Side-chain swaps in a minibinder against an Actinospica anti-sigma factor

The target is an anti-sigma factor from Actinospica, or possibly one domain of it: MAELIVLADKDYLALARTSAMQVATLLDLPLPEVADLRLAVDEACTSFLVAAPGRRIEPAEVTGAKLRLCYDRYPDRLEVVVRSEAPPMWPAQYEIGWEVLRAAVGQVRADVVDGIGILTLVMPLPN

The starting minibinder is: GYENYTAFLKDIGVKLDIIYDKDTHTFYIYIDGNYDEPIPVPLPPQFTPDDFVRLLENRPFDTKEEARQHLRKFGKLMARYLERQQ

Structure prediction before any mutation:
């Protein structure tokens, strides 16, 4: 239903957070669930921006790395897929964030395909 | 028992003072010396204080107020999640 592409940089997280709020509002979610989705998208995007222990992240202006957010509505759920180049040790280095994501949306899947991290959030919707 | 930690949000120049309660596995976070407003963040017992401090120090925030609001929501979601596990 919607797609957002921004540089994989902290300066653009506000735009990602706003997109989550607008999608949740378009779906007429209750205000607590709007806040939950906003937090989940924030954490999902942040997971691609956090350095592994003993390492540093190169600026996105240098690497050209992007965050790609795709929102898809289904009769019983909202799926949000966040794609970016996987940082070293992703997704394992962000274990505490996964607990927050599961608390916020219910189901979280993380995959790496050809160096691309793919984080899928599944939020149940009443049907 | 309580343990004390410090984390620094270097991107925005904000200090976090942290008191960890080992009996409840709950972090009490004090932002930039505001000891009147502790932010409780309970975590599952398998997560160490050092892991949490490291996560906080590497997490980007735009402002002190954003960090405060985020940590409050984080703590509330974790409390809700942990209650469901019982």
């Amino acid at each position: 239903m919607a797609e957002l592409i921004v540089l994989a940089d902290k300066d653009y997280l506000a735009l990602a957070r706003t997109s989550a709020m607008q999608v949740a509002t378009l779906l007429d979610l209750p205000l607590p669930e709007v806040a939950d989705l906003r937090l989940a998208v924030d954490e999902a995007c942040t997971s691609f921006l956090v350095a592994a222990p003993g390492r540093r992240i190169e600026p996105a202006e240098v690497t050209g790395a992007k965050l790609r957010l795709c929102y898809d509505r289904y009769p019983d759920r909202l799926e949000v897929v966040v794609r970016s180049e996987a940082p070293p040790m992703w997704p394992a280095q962000y274990e505490i964030g996964w607990e927050v994501l599961r608390a916020a949306v219910g189901q979280v899947r993380a995959d790496v395909v050809d160096g691309i991290g793919i984080l899928t959030l599944v939020m149940p919707l009443p049907n | 028992g309580y343990e004390n930690y410090t984390a620094f949000l270097k991107d925005i120049g904000v200090k976090l003072d942290i008191i960890y309660d080992k009996d409840t596995h709950t972090f009490y976070i004090y932002i930039d010396g505001n000891y009147d407003e502790p932010i409780p963040v309970p975590l599952p017992p398998q997560f160490t204080p050092d892991d949490f401090v490291r996560l906080l120090e590497n997490r980007p925030f735009d402002t002190k107020e954003e960090a405060r609001q985020h940590l409050r929501k984080f703590g509330k979601l974790m409390a809700r999640y942990l209650e469901r596990q019982q």

All structures and binding effects described here are predicted by computation, and none has been measured in a laboratory.

Does the Phe47Glu+Leu77Arg variant retain less affinity for the target than the starting binder, the initial reference? Yes, it is predicted to retain less. Both swaps put a charge in place of a hydrophobic side chain, one in a binder loop and one in its second helix. Neither design can be placed reliably on the target, so no contact explains the difference. The reference stays.

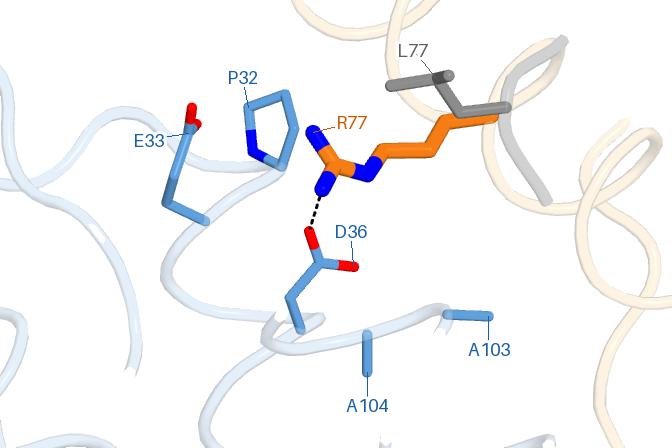
Leu77Arg near target Pro32, Asp36, Ala103 and Ala104, with the old binder laid onto the new pose, the old side chain gray, the new one orange and target residues blue. Here and below, any dashes link polar atoms that lie close in one sampled model; the text goes by what most predictions agree on, which may be fewer bonds.

Is binding preserved in the Phe47His+Asp62Pro variant? Yes, predicted binding is essentially preserved. This variant does take up a defined position, with binder His47 lying against target Ile96 and Glu99 and hydrogen bonding to the latter. Binder Pro62, also in a loop, makes no lasting contact. The reference offers no dependable contacts for comparison, and neither swap is kept.

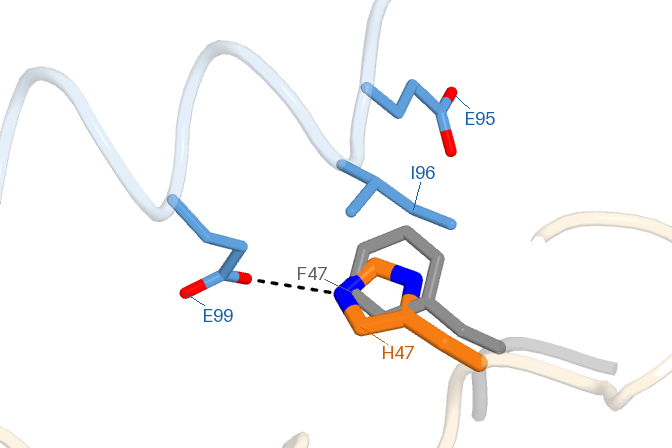
Phe47His beside target Glu95, Ile96 and Glu99.

Does Pro60His+Phe74Leu weaken the interaction between binder and target? No, the modelled interaction tightens greatly, and this variant becomes the reference. Where the earlier placement is uncertain, the binder's loop residue His60 now rests against target Lys10 and Leu13 and forms a backbone hydrogen bond to Arg17. On the binder's second helix, Leu74 meets target Val100. Removing proline may free the loop's backbone, and leucine may fit where a phenyl ring is too bulky, but this round cannot divide the credit.

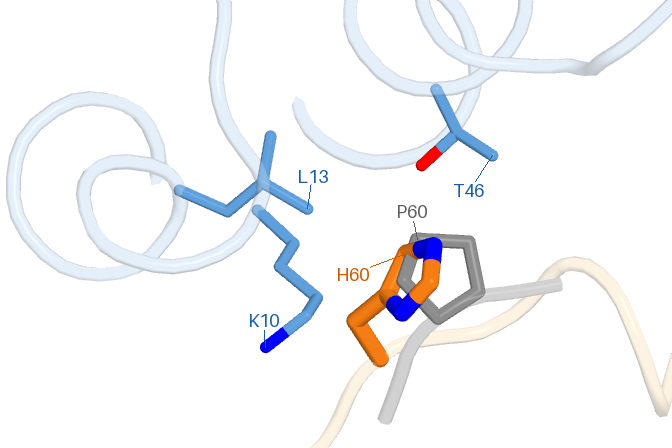
Pro60His with target Lys10, Leu13 and Thr46.

Does the Phe47Asn variant retain less affinity than the reference? Yes, it is expected to retain far less, and it is set aside. Binder Phe47 spreads across target Glu95, Ile96 and Glu99, whereas the small, polar asparagine reaches only Ile96. Elsewhere, binder His60 loses its backbone bond to target Arg17, Lys73 its bond to the backbone of target Pro32, and Tyr81 its packing against target Glu99. Such scattered losses suggest that the ring helps seat the whole binder.

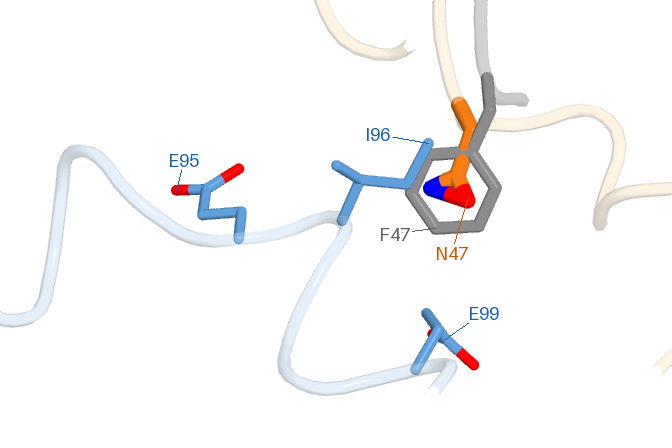
Phe47Asn next to target Glu95, Ile96 and Glu99.

Is binding preserved with Lys73Ile+Met78Ala, both in the binder's second helix? No, computed binding is sharply reduced, and the reference stands. Binder Lys73 forms a salt bridge with target Asp36, hydrogen bonds to the backbone of Pro32, and lies along Ala35 and Leu39. Binder Met78 covers target Val100. Isoleucine cannot make those polar links, alanine has little reach, and the variant finds no convincing placement. Either swap, or both, could be responsible.

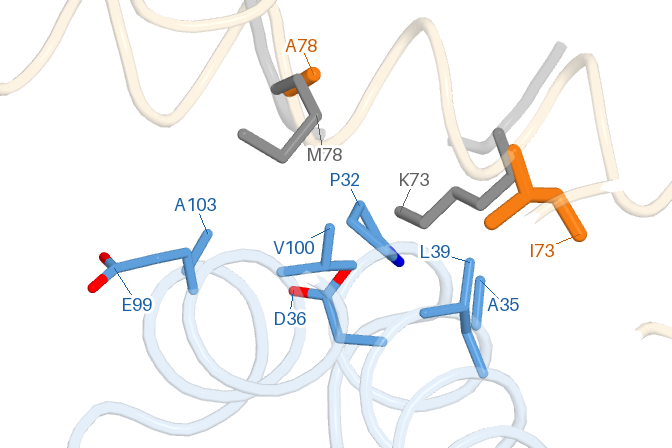
Lys73Ile+Met78Ala with target Pro32, Ala35, Asp36, Leu39 and Val100.

Does Arg59Leu+Tyr81Phe weaken the interaction? Yes, it weakens the predicted interaction severely and is not kept. In the reference, the binder's loop residue Arg59 forms salt bridges with target Asp42 and Glu43. Tyr81, on its second helix, hydrogen bonds to target Glu99 and sits against Glu99, Arg102 and Ala103. The swaps remove a positive charge and a hydroxyl together, and the complex can no longer be modelled with confidence.

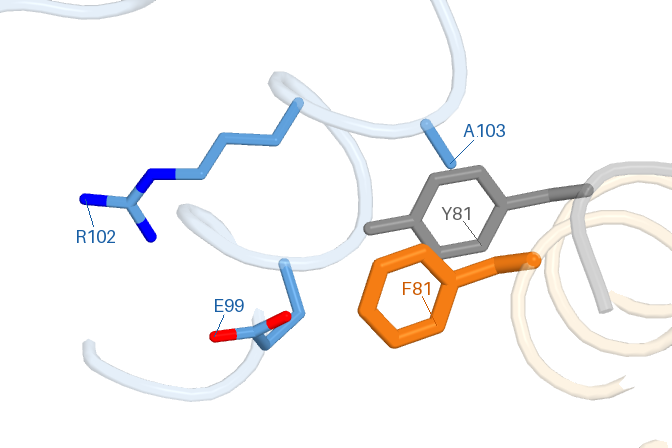
Tyr81Phe near target Glu99, Arg102 and Ala103.

Does a variant with Arg59Leu alone retain less affinity than the reference? Yes, its computed affinity is far lower, so the arginine stays. Leucine cannot pair with the carboxylates of target Asp42 and Glu43, and the binder's position becomes uncertain even with its Tyr81 intact. Charge pairing with this acidic patch therefore appears to be a main anchor.

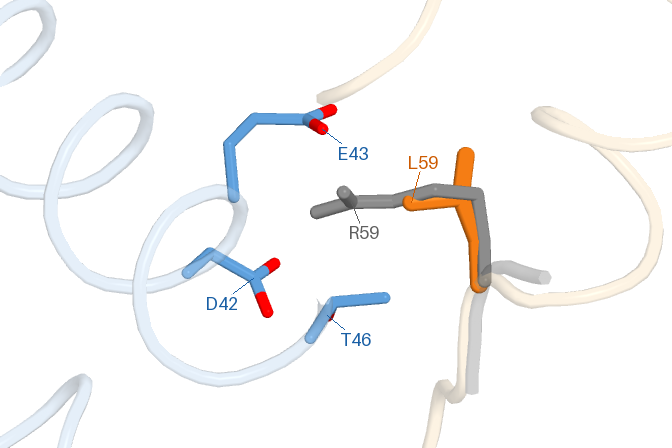
Arg59Leu beside target Asp42, Glu43 and Thr46.

Is binding preserved in the Leu43Ala+Phe47Tyr variant? No, it is predicted to fall steeply, and both loop swaps are dropped. Binder Leu43 only grazes target Ile96, and alanine gives up even that. Binder Tyr47 keeps target Ile96 but loses Glu95 and Glu99. Binder Arg80 gains a hydrogen bond to the backbone of target Ala103, while binder His60 loses its bond to target Arg17. The added hydroxyl may displace the ring, though the shorter side chain at position 43 could also matter.

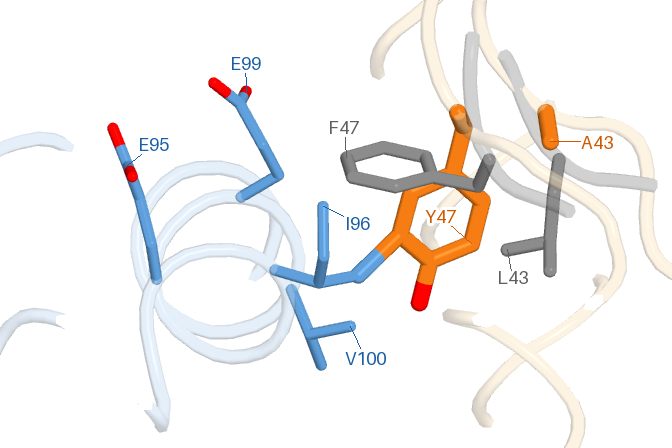
Leu43Ala+Phe47Tyr with target Glu95, Ile96, Glu99 and Val100.

Does Leu77Phe weaken the interaction? Yes, the modelled interaction becomes much weaker, and the reference is unchanged. From the binder's second helix, Leu77 nestles among target Leu39, Ala103 and Ala104. Phenylalanine is also hydrophobic, yet it leaves no trustworthy bound arrangement. The likely reason is shape, with a rigid ring too large for a space that suits leucine.

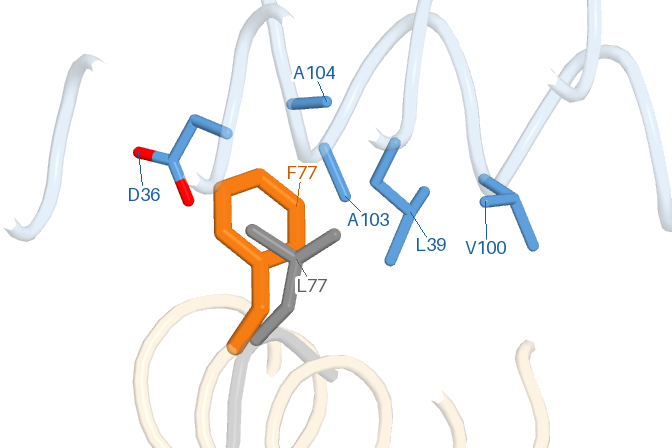
Leu77Phe, with the variant laid onto the earlier design's pose, among target Leu39, Val100, Ala103 and Ala104.

Does a variant with only Tyr81Phe retain less affinity than the reference? Yes, it is predicted to retain less, so tyrosine remains. Without its hydroxyl, the binder's ring loses the hydrogen bond to target Glu99 and its packing against Glu99 and Arg102, keeping only Ala103. The hydroxyl probably holds the ring in place as well as bonding. The penalty is milder than that of Arg59Leu.

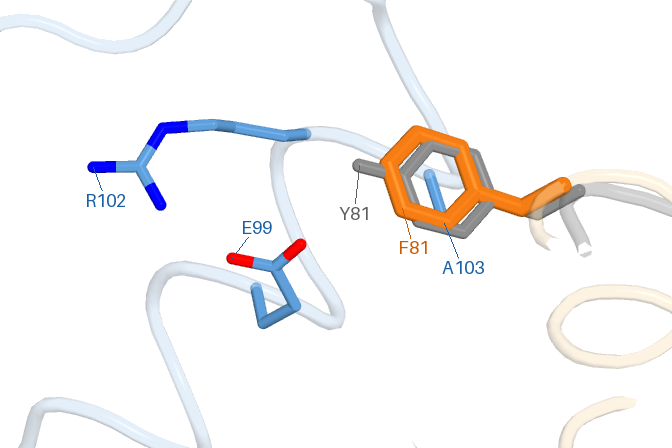
Tyr81Phe alongside target Glu99, Arg102 and Ala103.

Is binding preserved with Leu55His, in the binder's first helix? Predicted binding is preserved and improved, making this the new reference. Both side chains lean on target Ile96, and the only other change is that binder Arg59 loses its salt bridge to target Asp42, so the contacts do not explain the gain. A more polar ring may suit a site where target Ile96 lies near the charged Glu43.

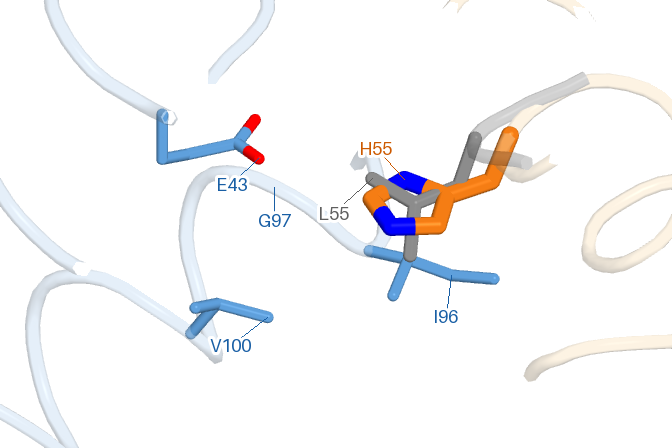
Leu55His with target Glu43, Ile96, Gly97 and Val100.

Does Asp11Tyr+Lys73Asp weaken the interaction? No, the computed interaction tightens, and both swaps join the reference. In a binder loop, Asp11 contacts target Lys10, while its replacement just brushes the target's own Asp11. At binder position 73, aspartate gives up lysine's links to target Pro32 and Asp36, keeps Ala35 and Leu39, and forms a salt bridge with Arg38. This target helix thus offers a partner for either charge.

Farther away, binder Arg59 regains target Asp42, binder Asp51 reaches target Ile96, and binder Phe61 meets target Arg17. Binder His60 and Met78 lose touch with target Leu13 and Val100, respectively. The new salt bridge is a plausible contributor, but neither swap is tested alone.

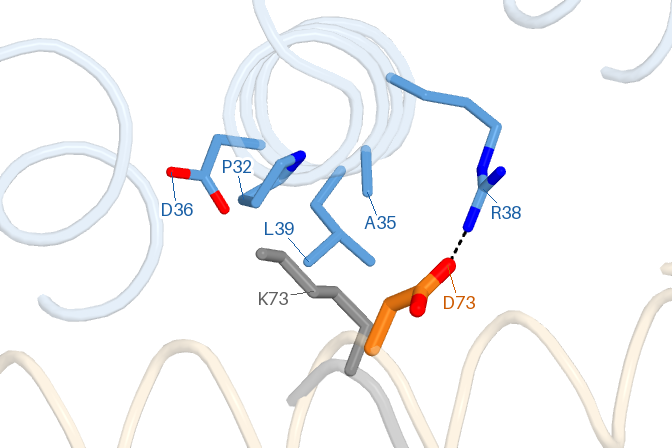
Lys73Asp among target Pro32, Ala35, Asp36, Arg38 and Leu39.

Does the His60Gln+Arg80Met variant retain less affinity than the reference? No, it is expected to retain about the same, and the reference holds. Binder Gln60 keeps histidine's contacts with target Lys10 and Arg17, adding hydrogen bonds to target Asp11 and the Lys10 backbone. Binder Asn58 also bonds to target Lys10, and binder Met78 returns to target Val100. On the binder's second helix, however, Met80 forfeits arginine's salt bridge with target Asp36. The gains and the loss may cancel.

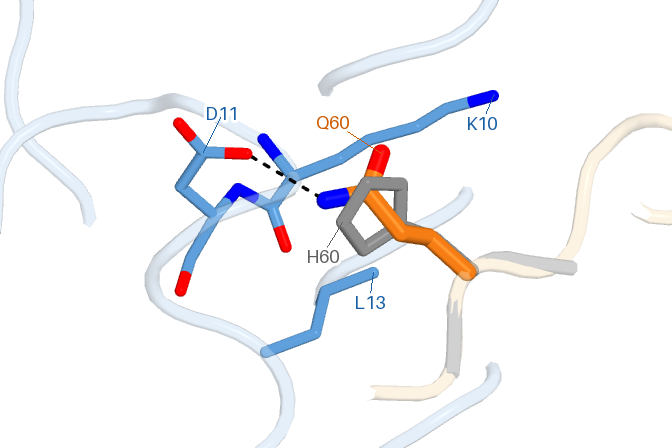
His60Gln beside target Lys10, Asp11 and Leu13.

Is binding preserved in the His70Arg variant? Yes, modelled binding is essentially preserved, though the swap is not adopted. On the binder's second helix, His70 touches target Leu39 and Asp42. Arginine forms a salt bridge with that aspartate and lies against target Arg17, Arg38 and Leu39, bringing its positive charge close to that of Arg17. Meanwhile, among other shifts, binder Arg59 loses its bridge to target Asp42 and binder Asp62 gains one to target Arg17. Repulsion and competition for the same carboxylate may offset the new pairings.

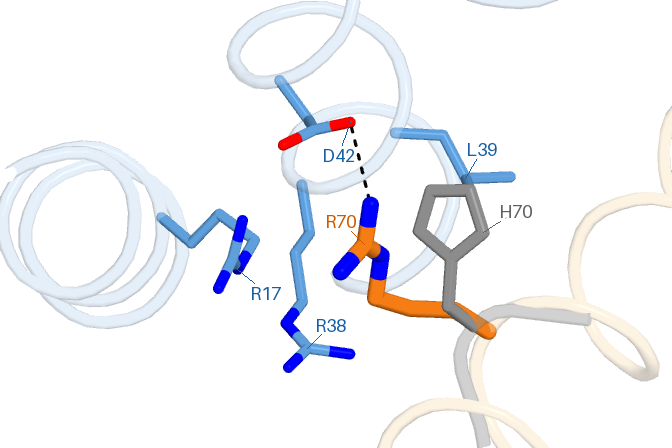
His70Arg with target Arg17, Arg38, Leu39 and Asp42.

Does Phe61Leu+Leu74Gly weaken the interaction? No, the predicted interaction is essentially unaffected, and the reference is retained. In the binder's loop, Leu61 rests on target Arg17 as phenylalanine does. Binder Gly74 loses target Val100 and only skims Leu39, but binder Met78 picks up that valine, and binder Asp62 pairs with target Arg17. Leucine seems dispensable here, so any benefit from Phe74Leu may come mainly from removing bulk.

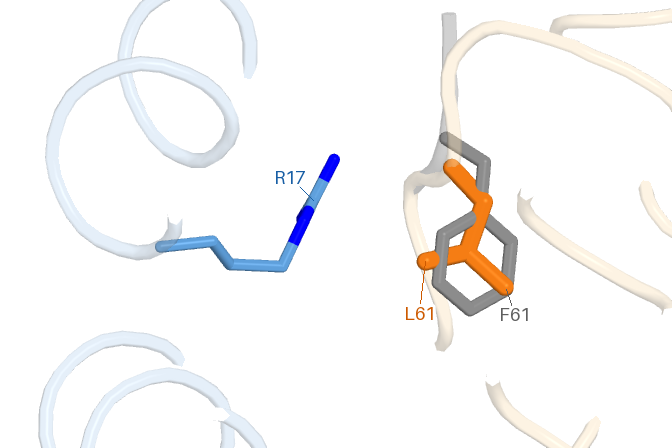
Phe61Leu next to target Arg17.

Does the His55Tyr+Arg59Leu variant retain less affinity than the reference? Yes, its predicted affinity is lower, and neither swap is carried forward. Binder Tyr55 keeps target Ile96 and adds packing and a hydrogen bond with Glu43. Binder Leu59 scarcely reaches that glutamate, losing arginine's salt bridges and its contact with target Thr46. Given the effect of Arg59Leu alone, the missing charge is the likelier cause, and a neutral hydrogen bond apparently cannot replace it.

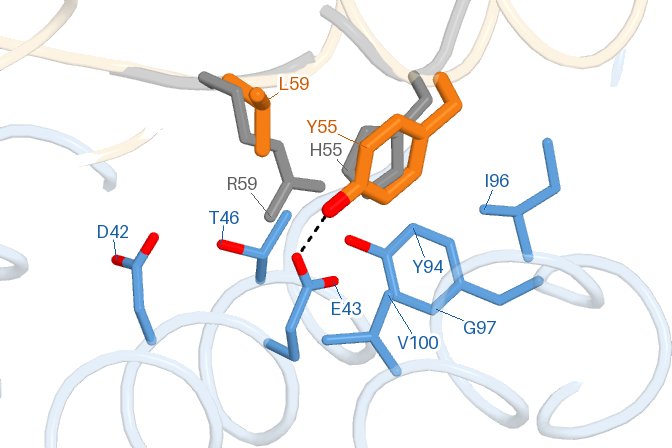
His55Tyr+Arg59Leu with target Asp42, Glu43, Thr46 and Ile96.

The best design overall carries Asp11Tyr+Leu55His+Pro60His+Lys73Asp+Phe74Leu and is predicted to bind far better than the start, through a confidently modelled interface. Its sequence is: GYENYTAFLKYIGVKLDIIYDKDTHTFYIYIDGNYDEPIPVPLPPQFTPDDFVRHLENRHFDTKEEARQHLRDLGKLMARYLERQQ

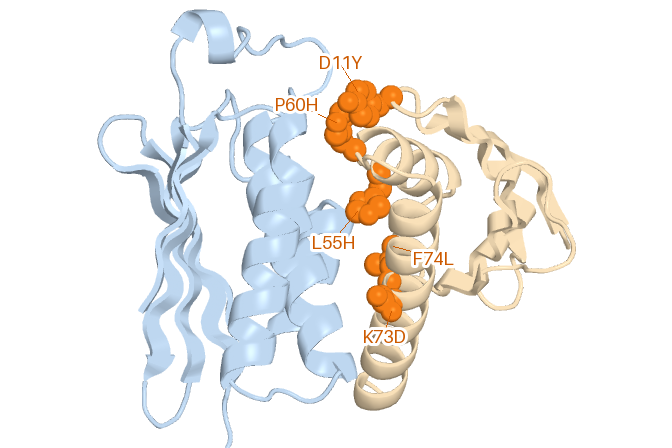
The whole final complex, with the target pale blue, the binder pale orange and the side chains that differ from the start as orange spheres.

What does this target want from a binder? The predictions most clearly favor four side chains, each supported by a single swap. Binder position 59 needs a long, positive arginine facing target Asp42 and Glu43. Position 47 suits a phenylalanine spanning target Glu95, Ile96 and Glu99. Position 77 calls for a leucine-sized hydrophobic group between target Leu39, Ala103 and Ala104. Position 81 prefers tyrosine, whose hydroxyl reaches target Glu99.

Around these, the predictions favor histidine over leucine at binder position 55, beside target Ile96. Paired swaps give more tentative support to histidine or glutamine at binder position 60, near target Lys10 and Arg17, to aspartate at 73, facing target Arg38, and to something smaller than phenylalanine at 74. Binder positions 61, 70 and 80 show some tolerance. The changes to avoid are removing the charge at 59, placing a small polar residue at 47, enlarging 77 to an aromatic ring and stripping the hydroxyl from 81.